The target is axonemal dynein heavy chain 6 from Mizuhopecten yessoensis.

Target sequence: MDKVKKSDLVELKALNAPPQDVKEILAATMTLLGKENARDYRTAKRELGSSTFLKTLSTFDVDSVSVEAAKKANEYIQGITVESVRKVSGASVSMFCWVQDVISQTEQIVIDFRAT

Starting binder sequence: MLERLRREVYEEKREVVRILQRIRERYEGNPEVPEIIDRAIDEVIDEYRPLRRIIRELERALRQ

Here is the predicted structure of the unmutated complex.
């Protein structure tokens, strides 16, 4: 899992008008974390400012994510690629990879349960 | 002992999903049943994962 770094959070928090893809990545992140008002950028900005946010991501337990939350987060990032994110915000790449990793692990459990 | 518990929880939840899938298939012509069953399956999966997390926490605690 690519690690989100403190420098990434500093750059993300400094954005006053983040590009749409960055907003969607942050909305997906907040959704996976179970935050209310996940689509409101102020929710993400508050969490990015938390002194424990990096620890929350690095110690995050994928088993805390509901199937519905994973589906919603996946919808937010639909159509976004690492290449497109890098073009608009290099700092968002690690966050995007984190989101994709969490969703992928959740989807694998669903696949396993539904396959038989 | 905790490995046995983990395996039993997984197998129990997987069996419930199989039953739900057979019901879904039997009533696929009803416009509402497939959606209700899909939500029920999602809930079963959502019951399994927190239990697996708690078992891992117990394993860590007992190791110390």
């Amino acid at each position: 899992m690519d690690k989100v770094k403190k420098s990434d959070l500093v750059e993300l928090k400094a954005l006053n008008a983040p590009p749409q893809d960055v907003k969607e990545i942050l909305a997906a992140t907040m959704t996976l974390l179970g935050k209310e008002n996940a689509r409101d950028y102020r929710t993400a900005k508050r969490e990015l400012g938390s002194s424990t946010f990096l620890k929350t991501l690095s110690t995050f337990d994928v088993d805390s994510v509901s199937v519905e939350a994973a589906k919603k987060a996946n919808e937010y990032i639909q159509g976004i690629t690492v290449e497109s994110v890098r073009k608009v915000s290099g700092a968002s790449v690690s966050m995007f990879c984190w989101v994709q990793d969490v969703i992928s692990q959740t989807e694998q459990i669903v696949i396993d349960f539904r396959a038989t | 002992m905790l490995e046995r518990l983990r395996r039993e929880v997984y197998e129990e939840k997987r069996e419930v999903v199989r039953i739900l899938q057979r019901i879904r298939e039997r009533y696929e012509g009803n416009p509402e049943v497939p959606e209700i069953i899909d939500r029920a399956i999602d809930e079963v999966i959502d019951e399994y994962r927190p239990l697996r997390r708690i078992i891992r926490e117990l394993e860590r605690a007992l190791r110390q």

All structures and shifts in binding described here are computed predictions, untested by measurement.

## Variant 1

With methionine in place of Lys13 and histidine in place of Arg56, the binder is predicted to bind worse than the starting design, the initial reference. Lys13, on helix 1, rests against target Phe113, while Arg56, on helix 2, forms salt bridges with target Asp61 and Asp63. The variant cannot be placed reliably, but mostly neutral histidine plausibly suits these acids less.

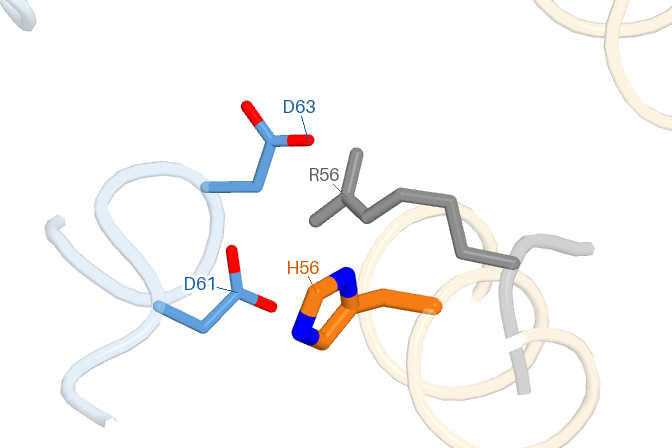
Histidine (orange) in place of Arg56 (gray), with target Asp61 and Asp63 (blue). In every panel, a dashed line is a polar contact in that particular model; the discussion ignores those that don't recur across predictions.

## Variant 2

Histidine in place of Arg49 and phenylalanine in place of Arg52 come out behind in the prediction. In the reference, Arg49 hydrogen-bonds to the target's Val65 backbone and Arg52 pairs with target Asp63. The new contacts are uncertain, though removing positive charge beside this acidic patch may be the cost.

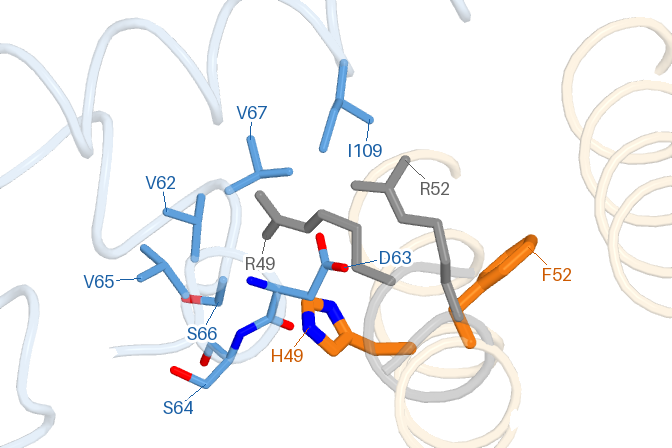
His49 and Phe52 overlaid on the reference pose, near target Asp63, Val65 and Ile109.

## Variant 3

Leucine in place of Val17, with lysine in place of Arg18, is predicted to bind worse. Val17 touches target Phe113, whereas Arg18 has no stable partner. Larger leucine might crowd the aromatic ring, but no dependable model of the complex supports this.

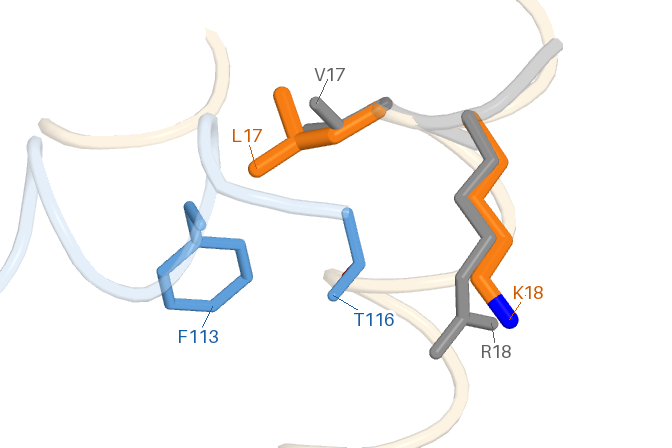
Leu17 and Lys18 overlaid on the reference pose, with target Phe113 and Thr116.

## Variant 4

Tyrosines in place of Arg14 and Asp42 leave the binder behind in the prediction. Arg14 lies against target Phe113, and Asp42 forms salt bridges with target Lys71 and Arg114. The variant's position is unresolved, but neutral tyrosine could not keep those charge pairs.

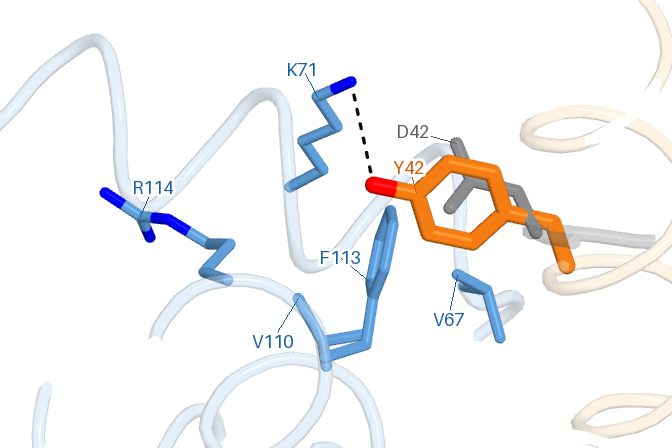
Tyrosine in place of Asp42, near target Val67, Lys71 and Arg114.

## Variant 5

Methionine in place of Ala40 and lysine in place of Arg49 come out ahead in the prediction, making this the reference. Position 40 has no lasting target contact before or after. Lys49 keeps arginine's contacts with target Asp63, Val65 and Ile109, adding hydrogen bonds to the target's Thr106 and Val62 backbone. Its compact charged tip may suit this polar site, although neither change is tested alone.

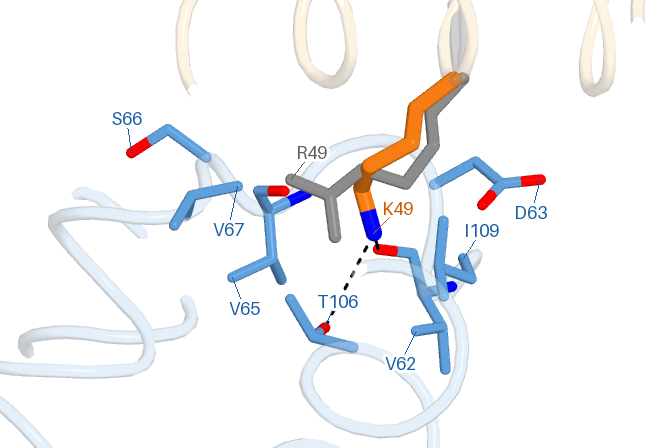
Lysine in place of Arg49, near target Val62, Val65 and Thr106.

## Variant 6

A variant with tryptophan in place of Asp38, valine in place of Asp46 and asparagine in place of Arg56 is predicted to bind far worse. Asp38 pairs with target Arg114, Asp46 hydrogen-bonds to the target's Val67 backbone, and Arg56 bridges target Asp61 and Asp63. No reliable arrangement emerges, perhaps because polar anchors along helix 2 disappear together.

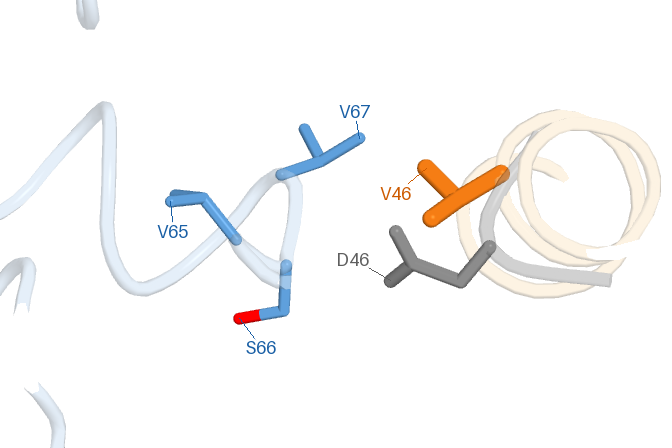
Valine in place of Asp46, overlaid on the reference pose beside target Val65, Ser66 and Val67.

## Variant 7

Lysine in place of Tyr48 comes out far behind in the prediction. Tyr48 sits against target Phe113, and where lysine would sit is unclear. This single change suggests that the target's ring prefers an aromatic neighbour here to a flexible, charged one.

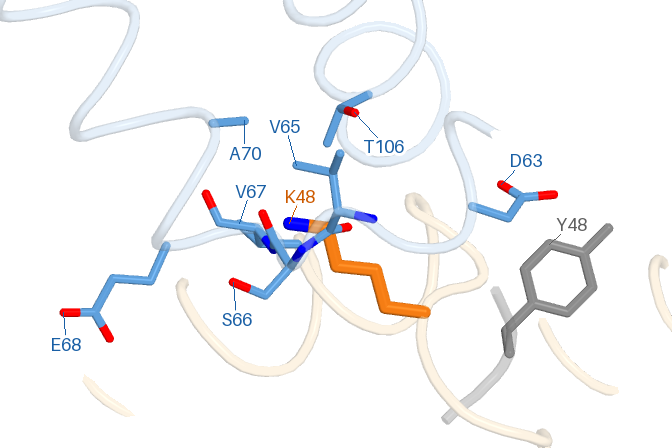
Lysine in place of Tyr48, overlaid on the reference pose, with target residues including Asp63, Val67 and Thr106.

## Variant 8

With asparagine in place of Lys13 and arginine in place of Lys49, the binder is predicted to bind worse. Asn13 still touches target Phe113. Arg49 retains lysine's hydrogen bonds and gains a salt bridge to target Asp63, while binder Arg53 gains one to target Asp61. These contacts do not explain the decline.

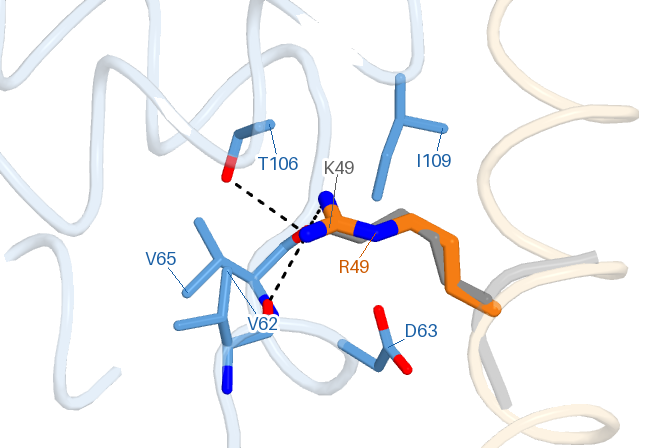
Arginine in place of Lys49, near target Val62, Asp63 and Thr106.

## Variant 9

Glutamates in place of Asp38 and Asp46 put the binder far behind in the prediction. The aspartates engage the target's Arg114 and Val67 backbone, respectively, and the variant finds no convincing placement. Since charge is preserved, side-chain length probably matters at one or both positions.

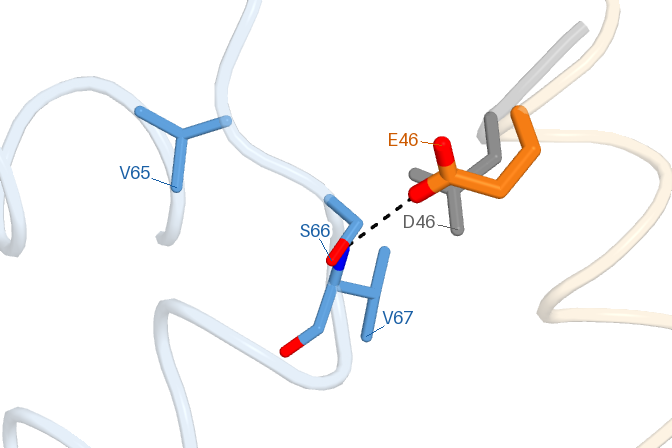
Glutamate in place of Asp46, with target Val65, Ser66 and Val67.

## Variant 10

Methionine in place of Ile45 is predicted to bind worse. Ile45 fits against a hydrophobic patch of target Val67, Val110 and Phe113, and methionine misses Val67. Binder Tyr48 gains contact with target Ile109, but binder Gln21, Ile41 and Asp42 each lose an interaction with target Arg114. Branched isoleucine may therefore help seat the surrounding interface.

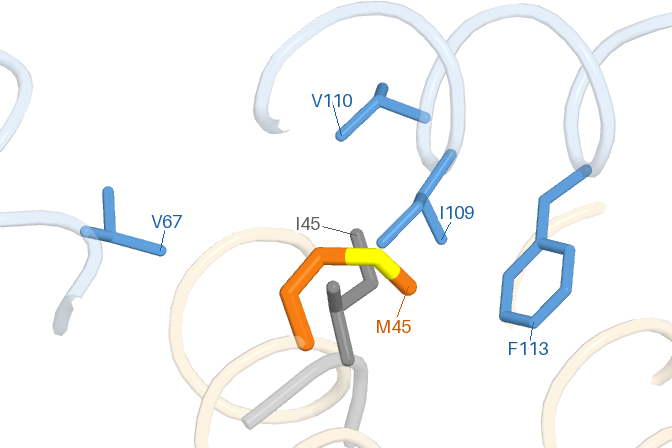
Methionine in place of Ile45, with target Val67, Ile109, Val110 and Phe113.

## Variant 11

Valine in place of Arg14, with tyrosine in place of Asp46, is predicted to bind far worse. In the reference, these residues hydrogen-bond to the target backbone at Ala115 and Val67, respectively. The new geometry is uncertain, but valine's side chain cannot hydrogen-bond and tyrosine may be too bulky.

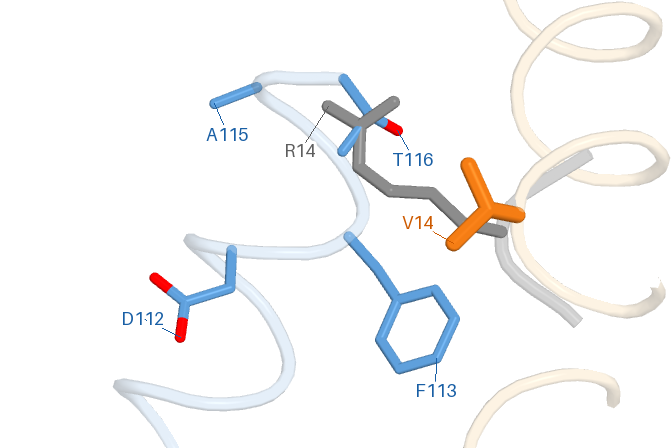
Valine in place of Arg14, near target Phe113 and Ala115.

## Variant 12

Methionine in place of Gln21 comes out ahead in the prediction and is carried forward. Met21 still leans on target Arg114 but gives up glutamine's hydrogen bond to its backbone, and binder Asp42 loses its salt bridge to that arginine. Nonpolar contact along the arginine's carbon chain may outweigh these losses.

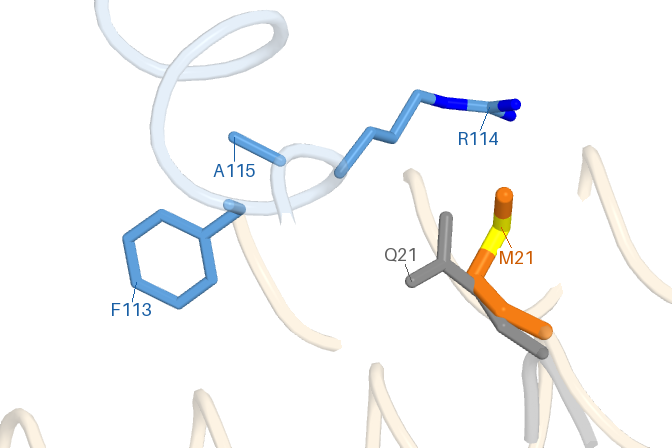
Methionine in place of Gln21, with target Phe113, Arg114 and Ala115.

## Variant 13

With asparagine in place of Asp46 and methionine in place of Arg53, the binder is predicted to bind better and becomes the reference. Asn46 keeps the bond to the target's Val67 backbone and adds one to target Glu68, which an aspartate would tend to repel. Met53 extends arginine's contact with target Asp61 to Asp63 and Ser64. Either change could be responsible.

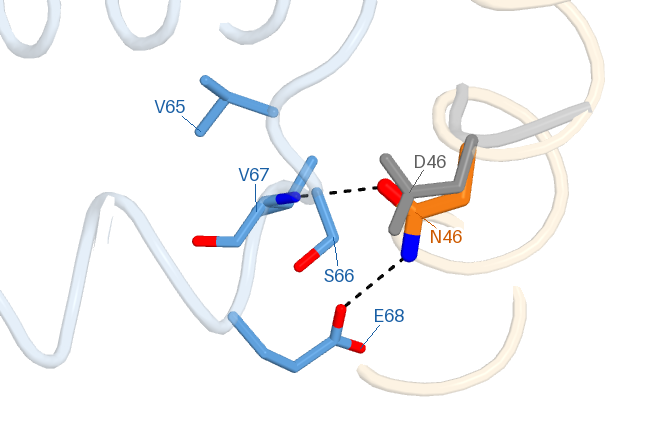
Asparagine in place of Asp46, near target Ser66, Val67 and Glu68.

## Variant 14

Aspartate in place of Ile45 falls far behind in the prediction. No trustworthy complex is obtained. The likely cause is the cost of burying a charge where isoleucine meets target Val67, Val110 and Phe113.

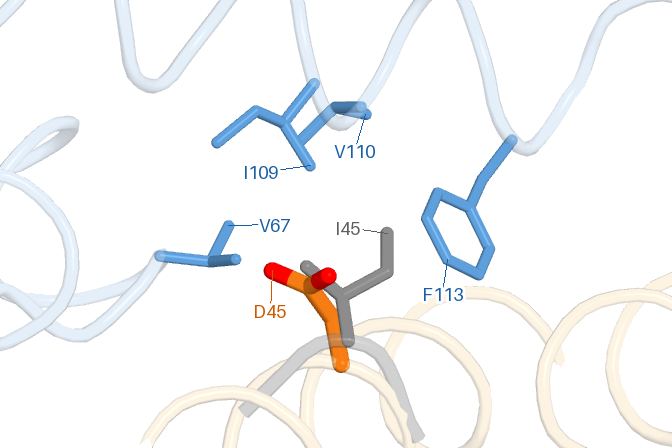
Aspartate in place of Ile45, overlaid on the reference pose near target Val67, Val110 and Phe113.

## Variant 15

Lysine in place of Arg14, with valine in place of Pro34, is predicted to bind better, and both enter the reference. Lys14 keeps the hydrogen bonds to the target backbone at Phe113 and Ala115 and adds one at Asp112. Its charge may suit the carbonyls ending this target helix. Neither residue at position 34 holds a target contact, although replacing proline could steady helix 2.

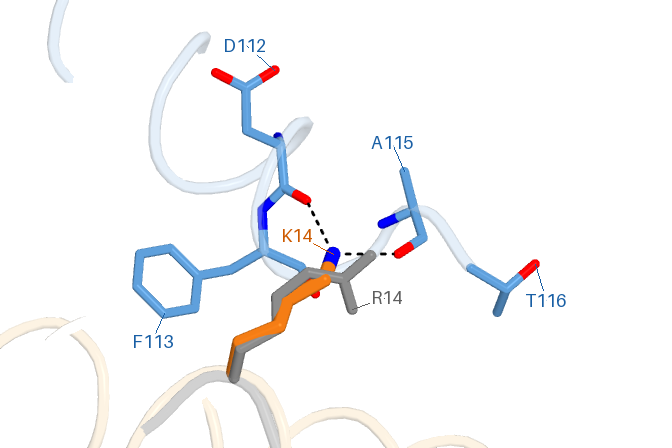
Lysine in place of Arg14, near target Asp112, Phe113 and Ala115.

## Variant 16

Threonine in place of Lys13 and aspartate in place of Glu59 come out far behind in the prediction. Thr13 preserves the contact with target Phe113, and position 59 remains without a regular partner. Binder Lys49 loses contact with target Ile109, which hardly explains so large a drop.

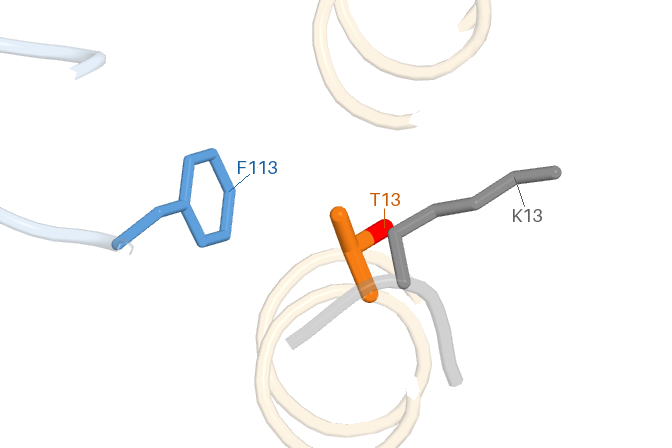
Threonine in place of Lys13, with target Phe113.

## Variant 17

With tyrosine in place of Lys14 and lysine in place of Arg52, the binder is predicted to bind far worse. Tyr14 touches target Phe113 and Thr116 but makes none of lysine's hydrogen bonds to the target backbone. Lys52 maintains the salt bridge to target Asp63, so position 14 is the likelier cause.

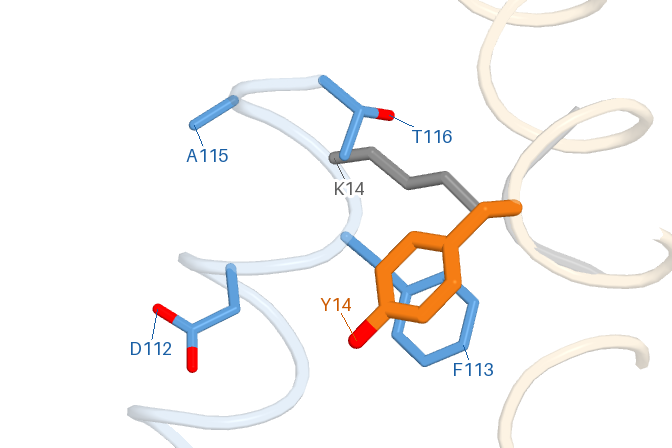
Tyrosine in place of Lys14, with target Asp112, Phe113, Ala115 and Thr116.

## Variant 18

Threonine in place of Lys13, lysine in place of Pro50 and aspartate in place of Glu59 come out ahead in the prediction, and all are kept. Only Lys50 distinguishes this from variant 16, so it accounts for the reversal. Pro50 only grazes target Asp63, and Lys50 has no persistent contact. Binder Arg52 now also rests against target Asp63, while binder Asn46 and Lys49 lose packing against target Val67 and Ile109, respectively. These shifts explain little; removing a mid-helix proline may instead stabilize helix 2.

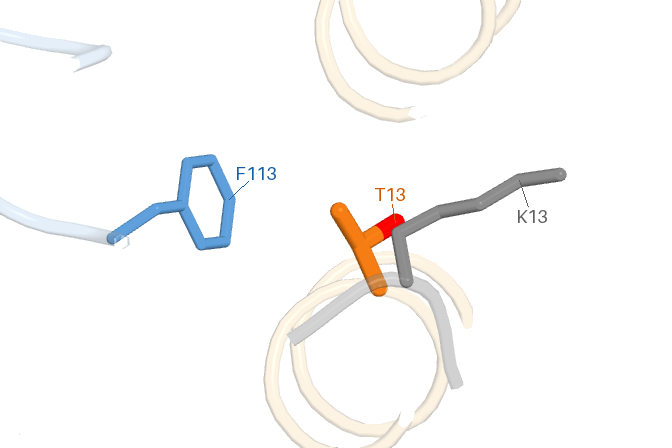
Threonine in place of Lys13, beside target Phe113.

## What the predictions favor

Variant 18 is the best design overall and is predicted to bind far better than the start, with a confidently modelled interface.

Final binder sequence: MLERLRREVYEETKEVVRILMRIRERYEGNPEVVEIIDRMIDEVINEYKKLRMIIRELDRALRQ

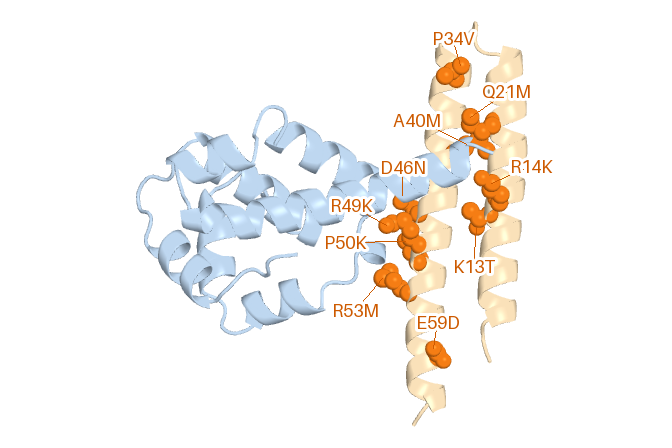
The final complex, with the target pale blue, the binder pale orange and side chains differing from the start as orange spheres.

The predictions favor a binder that surrounds target Phe113 with nonpolar surface from Tyr10, Val17, Ile45 and Tyr48. Single changes support branched isoleucine at 45, an aromatic residue at 48, and methionine at 21 against target Arg114.

Evidence for the polar edges comes from combined changes. It favors lysines at binder positions 14 and 49 to hydrogen-bond with the target backbone, and a short polar residue such as asparagine at 46. The best design also keeps aspartates at 38 and 42 facing target Arg114 and Lys71, and arginines at 52 and 56, alongside Met53, at the acidic patch of target Asp61 and Asp63.

The predictions argue against charge in the hydrophobic core, tyrosine at 14, longer side chains at 38 and 46, and removing positive charge at 49, 52 or 56. They also prefer lysine to proline at 50, which suggests that a regular helix matters alongside the contacts it presents.